Scientist: The target is an MGMT family protein from Gammaproteobacteria.

Target sequence: MYINKPNTYENKRNAQRQRTISNSDKNSHSLASAVFLCVNQIPRGKVASYGDVARLAGSPRSARQVGRVLSQLPTGTKIPWHRVINARGELSFPKNSLKYKEQKQRLESEGVSFNNHKIPLRHFRWRGL

Starting minibinder: SEEEEMRRKKQRVLKRLVVMAENGATLEEVKRYIREQKEKLGFSEEYAKERIKNMKDFLEALELMRKQAQ

Colleague: All the structures and changes in binding here come from computation, not measurement.

Scientist: The first mutant changes the binder's Arg51 to Leu. In helix 3, the arginine rests against the target's Gln41. What happens?

Colleague: Predicted affinity holds steady, so the starting design remains the parent sequence. Leucine only grazes Gln41, while the binder's Leu14 gains contact with that residue, which may compensate.

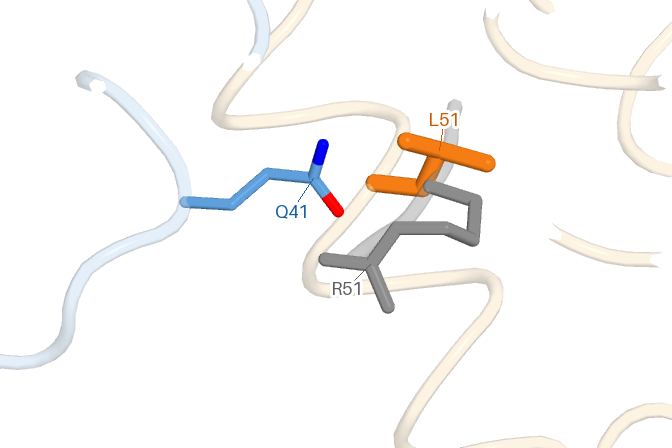
Arg51 to Leu beside the target's Gln41, with the old side chain gray, the new one orange and target residues blue. Here and below, any dashes link polar atoms that lie close in one sampled model; the discussion ignores those that don't recur across predictions.

Scientist: What about Arg7 to Lys, in the binder's helix 1? The arginine just brushes the target's Leu129.

Colleague: There is no real change in predicted affinity, and Arg7 stays. Lysine makes no lasting contact with the target, but it keeps the positive charge, and there was probably little contact to lose.

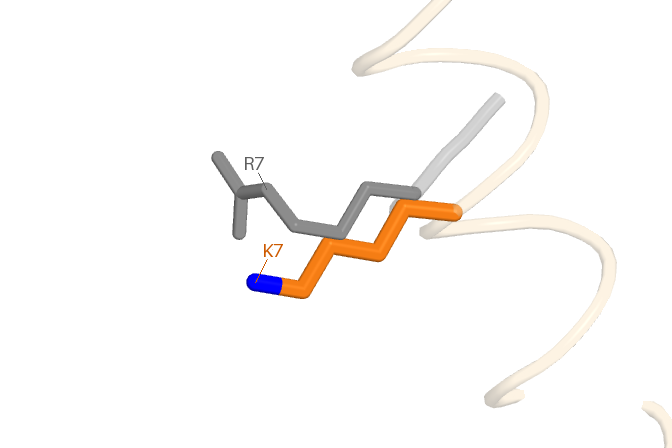
Arg7 to Lys, with no target residue near enough to be drawn.

Scientist: Suppose the binder takes Arg7 to Glu together with Glu22 to Met. Arg7 has that faint touch on Leu129, while Glu22, also in helix 1, hydrogen-bonds to the target's His29 and lies against it and Ser33.

Colleague: Predicted affinity falls, and both edits are dropped. The mutant has no reliable modelled position on the target, so its contacts can't be read. Methionine cannot replace the carboxylate's hydrogen bonding, but position 7 also reverses charge, and either edit could be responsible.

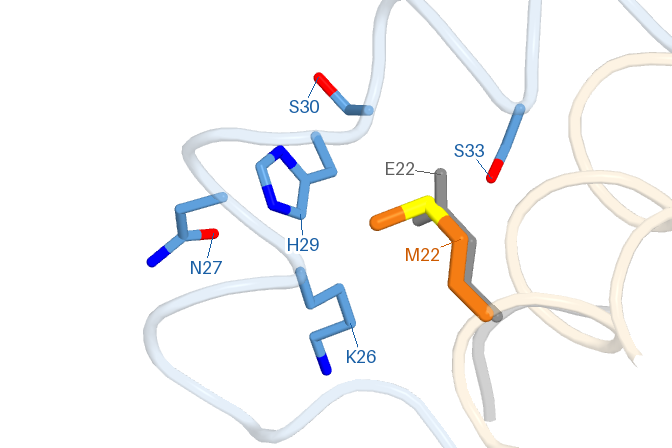
Glu22 to Met, with the target's Lys26, Asn27, His29, Ser30 and Ser33.

Scientist: In the binder's helix 3, Phe58 sits against the target's Ser33, Phe36 and Leu37. How does Phe58 to Leu fare?

Colleague: Predicted affinity rises sharply, and this mutant becomes the parent sequence. Leucine keeps Phe36 and Leu37 but leaves Ser33, as does the binder's Val18. Lost contacts alone don't explain the gain. Perhaps a smaller, still hydrophobic side chain sits against this target helix more comfortably than a rigid ring.

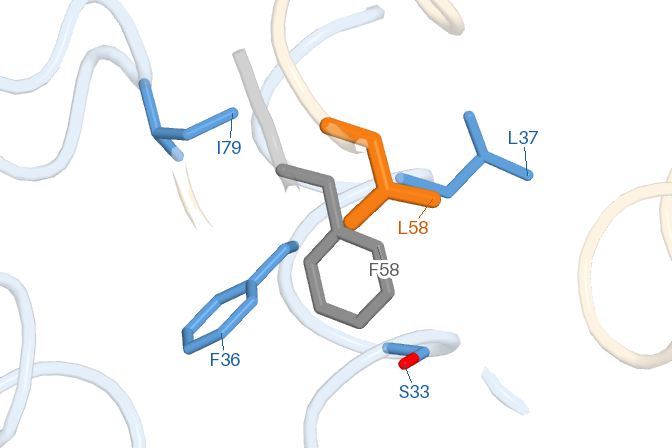
Phe58 to Leu, with the target's Ser33, Phe36, Leu37 and Ile79.

Scientist: Next door, the binder's Asp57 hydrogen-bonds to the target's Asn40 and lies against both it and Lys78. What does Asp57 to Glu do?

Colleague: It brings a large fall in predicted affinity, so Asp57 stays. Glutamate retains the hydrogen bond and the Lys78 contact, losing only the close fit against Asn40. That seems little for such a fall, though the extra methylene may make the bond more costly to hold in place.

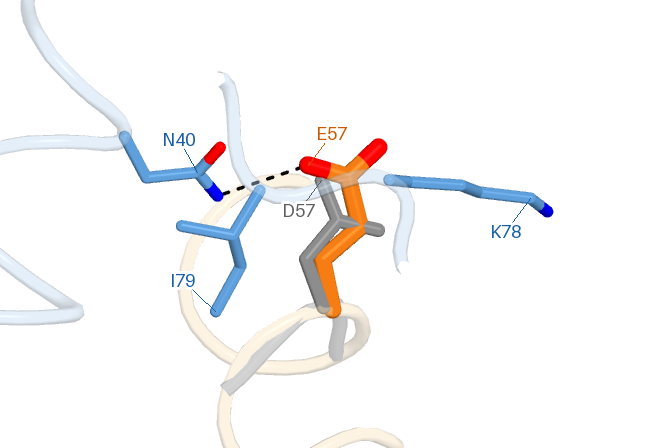
Asp57 to Glu, with the target's Asn40, Lys78 and Ile79.

Scientist: The binder's Asn54, a turn earlier, hydrogen-bonds to the target's Asn40 through both backbone and side chain. And Asn54 to Gln?

Colleague: Predicted affinity falls steeply, and the edit is discarded. The bond from the binder's backbone survives, but the longer side chain now bonds to Asn40's backbone and leans on Asn40 and Gln41. The binder's Val18 also regains Ser33. Despite the added contacts, the shorter amide presumably suits the spacing better.

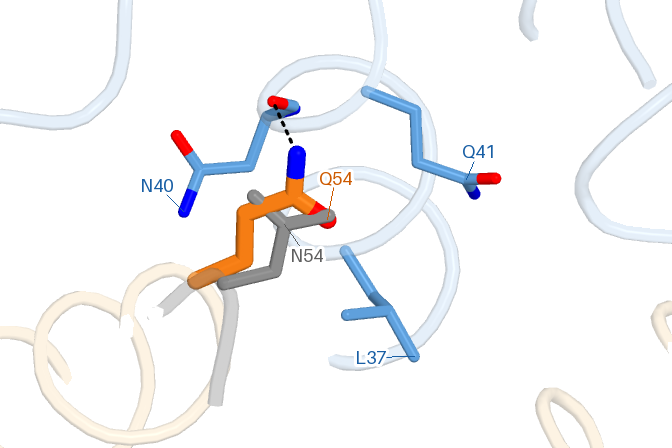
Asn54 to Gln, with the target's Leu37, Asn40 and Gln41.

Scientist: Further along helix 3, the binder's Ala61 touches Ile79 in a target loop. What comes of Ala61 to Val?

Colleague: Predicted affinity rises, making this the new parent sequence. Valine keeps Ile79 and also reaches the target's Pro74. Its branched side chain probably fills nonpolar space that alanine left open.

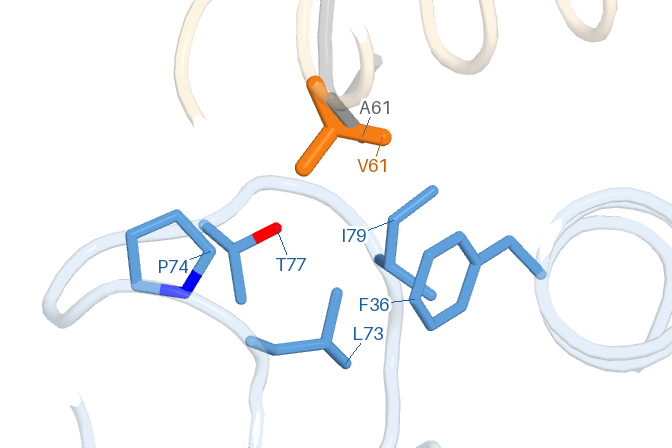
Ala61 to Val, with the target's Phe36, Leu73, Pro74, Thr77 and Ile79.

Scientist: With Val61 in place, the binder's Asp57 still hydrogen-bonds to the target's Asn40. How does Asp57 to Glu do here?

Colleague: This mutant is set aside, because predicted affinity falls. Glutamate keeps the bond and touches the target's Lys78, but the binder's Glu60 loses its salt bridge to that lysine. The longer side chain may disturb its neighbour's pairing.

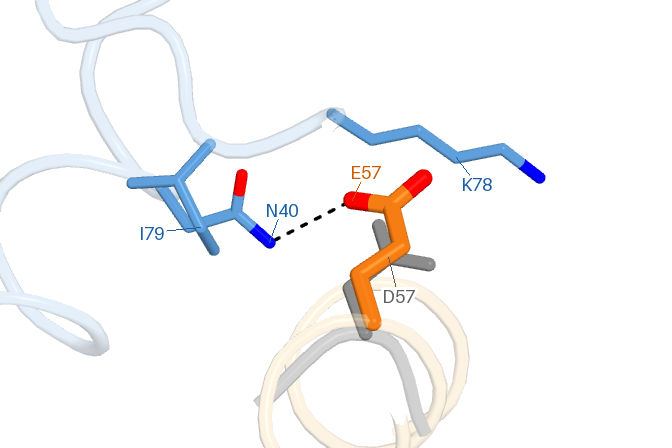
Asp57 to Glu in the Val61 binder, with the target's Asn40, Lys78 and Ile79.

Scientist: And Asn54 to Gln on this parent sequence, where the asparagine hydrogen-bonds to the target's Asn40?

Colleague: Predicted affinity falls, so Asn54 stays. Glutamine again bonds to Asn40's backbone and rests on Asn40 and Gln41. The binder's Leu14 trades the target's Gln41 and Leu129 for Leu37, its Leu58 loses Leu37, and its Arg51 gains Gln41. The extra length seems to rearrange the surrounding packing.

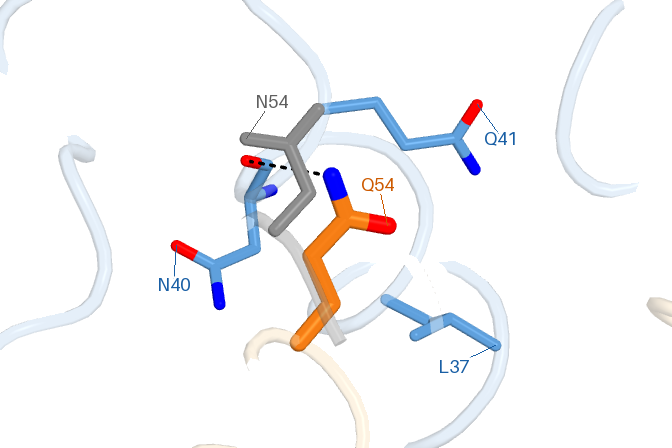
Asn54 to Gln in the Val61 binder, with the target's Leu37, Asn40 and Gln41.

Scientist: Over in helix 1, the binder's Leu14 lies against the target's Gln41 and Leu129. What about Leu14 to Val?

Colleague: The result is a fall in predicted affinity, and Leu14 is kept. Valine reaches neither partner and only skims the target's Leu37. It is probably too short, and its branching near the backbone also suits a helix less well.

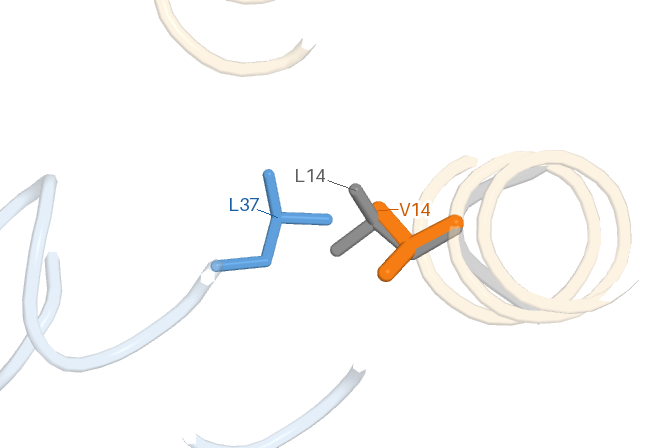
Leu14 to Val near the target's Leu37, with the old binder laid onto the new pose.

Scientist: The binder's Met65, late in helix 3, contacts the target's Phe36, Gln72 and Pro74. How does Met65 to Leu turn out?

Colleague: Predicted affinity falls, leaving the parent sequence unchanged. Leucine holds only Phe36, and the binder's Val61 loses Pro74 too. Methionine's long, flexible chain can apparently span the target's helix and loop in a way that branched leucine cannot.

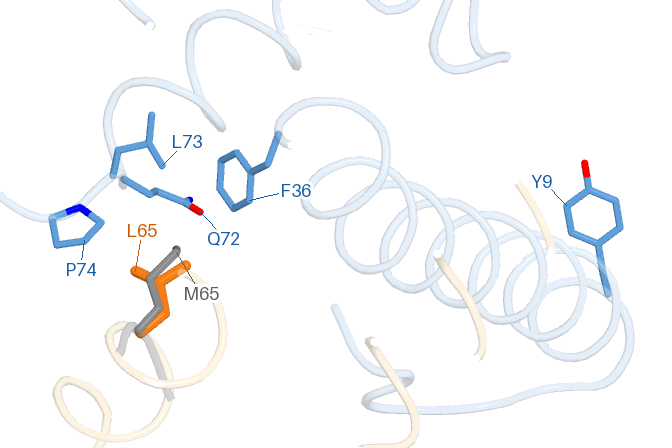
Met65 to Leu, with the target's Tyr9, Phe36, Gln72, Leu73 and Pro74.

Scientist: The binder's Leu62 also rests on the target's Phe36. What happens with Leu62 to Tyr?

Colleague: Leu62 stays, since predicted affinity falls. Tyrosine gives up Phe36 for a hydrogen bond to the target's Ser33. The binder's Asp57 gains packing against Asn40 and its Val61 against Leu73, but its Gln11 loses Leu129 and its Leu14 loses Gln41 and Leu129. The new bond probably doesn't repay the lost hydrophobic contact and the disturbance to helix 1.

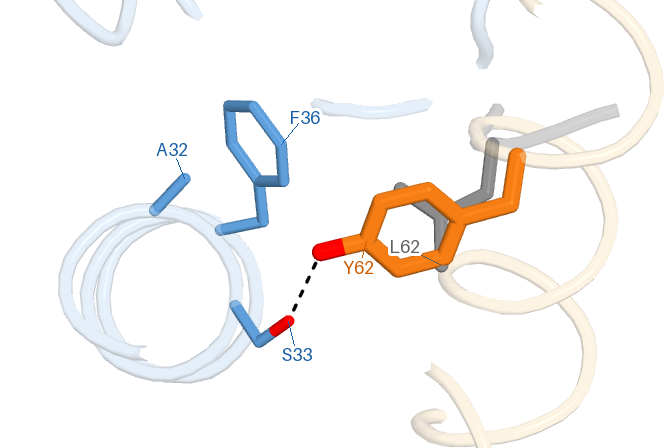
Leu62 to Tyr beside the target's Ala32, Ser33 and Phe36, with the old binder laid onto the new pose.

Scientist: In the current parent sequence, Glu22 lies against the target's Ser30 and hydrogen-bonds to it. What does Glu22 to Asp give?

Colleague: It gives a rise in predicted affinity and a new parent sequence. The binder shifts on the target, and aspartate rests against His29 while hydrogen-bonding to Ser33 and to Ser30's side chain and backbone. A shorter carboxylate may fit this polar patch more snugly, though the shift could contribute too.

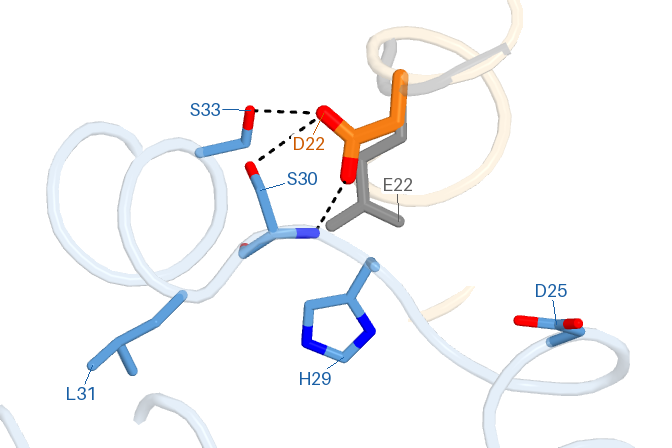
Glu22 to Asp, with the target's Asp25, His29, Ser30, Leu31 and Ser33.

Scientist: In that shifted arrangement, the binder's Asp57 keeps its hydrogen bond to the target's Asn40. What of Asp57 to Glu now?

Colleague: Predicted affinity falls again, and aspartate remains. Glutamate makes the bond, but the salt bridge between the binder's Glu60 and the target's Lys78 is lost. That loss wasn't seen the first time, so the likelier common cause is a side chain too long for this spot.

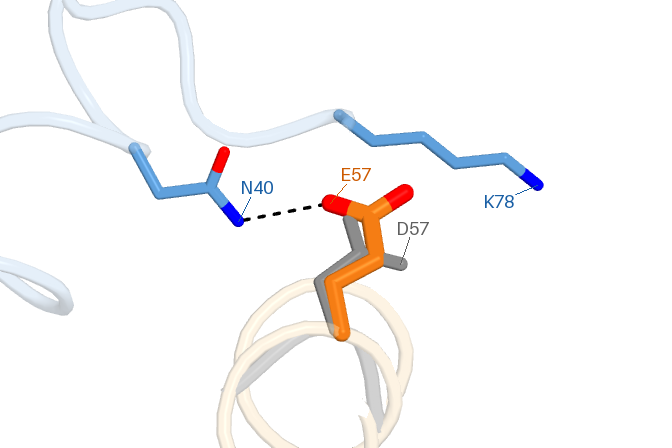
Asp57 to Glu beside the target's Asn40 and Lys78, with the old binder laid onto the new pose.

Scientist: The binder's Gln11, in helix 1, now has only a glancing contact with the target's Leu129. And Gln11 to Val?

Colleague: Predicted affinity is essentially unchanged, so Gln11 stays. The binder shifts, yet valine touches Leu129 just as lightly. This position seems too peripheral to profit from a nonpolar side chain of that size.

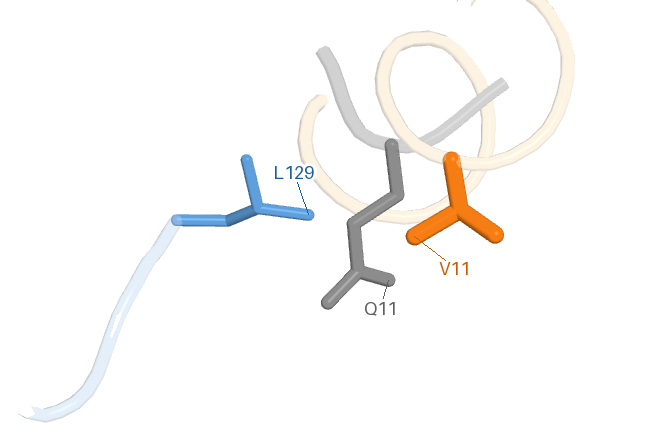
Gln11 to Val, with the target's Leu129.

Scientist: What about Arg12 to Ala with Arg51 to Lys? The binder's Arg12, in helix 1, has no persistent target contact, and its Arg51 only brushes the target's Gln41.

Colleague: Predicted affinity rises, and both edits are carried forward. Ala12 makes no steady contact either, while Lys51 hydrogen-bonds to Gln41. The binder's Asn54 moves its bond from Asn40's side chain to its backbone, and its Leu58 loses Leu37. The lysine's bond could help, as could alanine's preference for helices, but neither edit appears alone, so the credit can't be assigned.

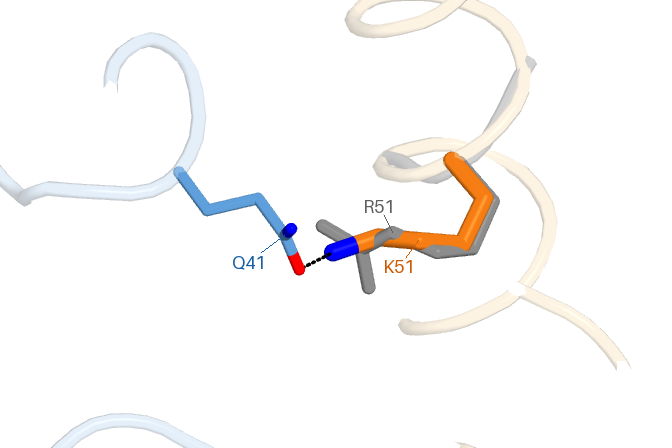
Arg51 to Lys, with the target's Gln41.

Scientist: Which design is best overall?

Colleague: That last mutant, whose predicted affinity is far above the start's and whose interface is modelled with confidence. It carries Arg12 to Ala, Glu22 to Asp, Arg51 to Lys, Phe58 to Leu and Ala61 to Val.

Final sequence: SEEEEMRRKKQAVLKRLVVMADNGATLEEVKRYIREQKEKLGFSEEYAKEKIKNMKDLLEVLELMRKQAQ

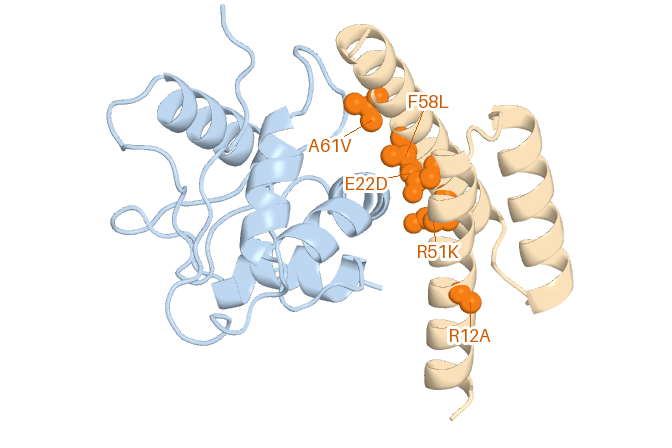
The whole final complex, with the target pale blue, the binder pale orange and side chains that differ from the start as orange spheres.

Scientist: So what does this target want from a binder?

Colleague: The predictions favor a hydrophobic face of well-sized side chains, mostly on helix 3. The binder's Leu58, Leu62 and Met65 cover the target's Phe36, and its Met55 covers Leu37. Its Val61, Leu64 and Met65 meet the target's Pro74, with Val61 also reaching Ile79. From helix 1, Val18 rests on the target's Ser33 and Ala34.

Around that face, they favor short polar residues: the binder's Asp22 at the target's Ser33, and its Asn54 and Asp57 at Asn40. The binder's Glu60 pairs with the target's Lys78, and its Lys51 with Gln41. Lysine at 7, valine at 11 and leucine at 51 make little predicted difference.

They argue against lengthening binder residues 54 or 57, placing phenylalanine at 58 or tyrosine at 62, shortening Leu14 to valine, replacing Met65 with leucine, or combining Glu7 with Met22. Even where charge or chemistry is preserved, a single methylene can matter to predicted affinity.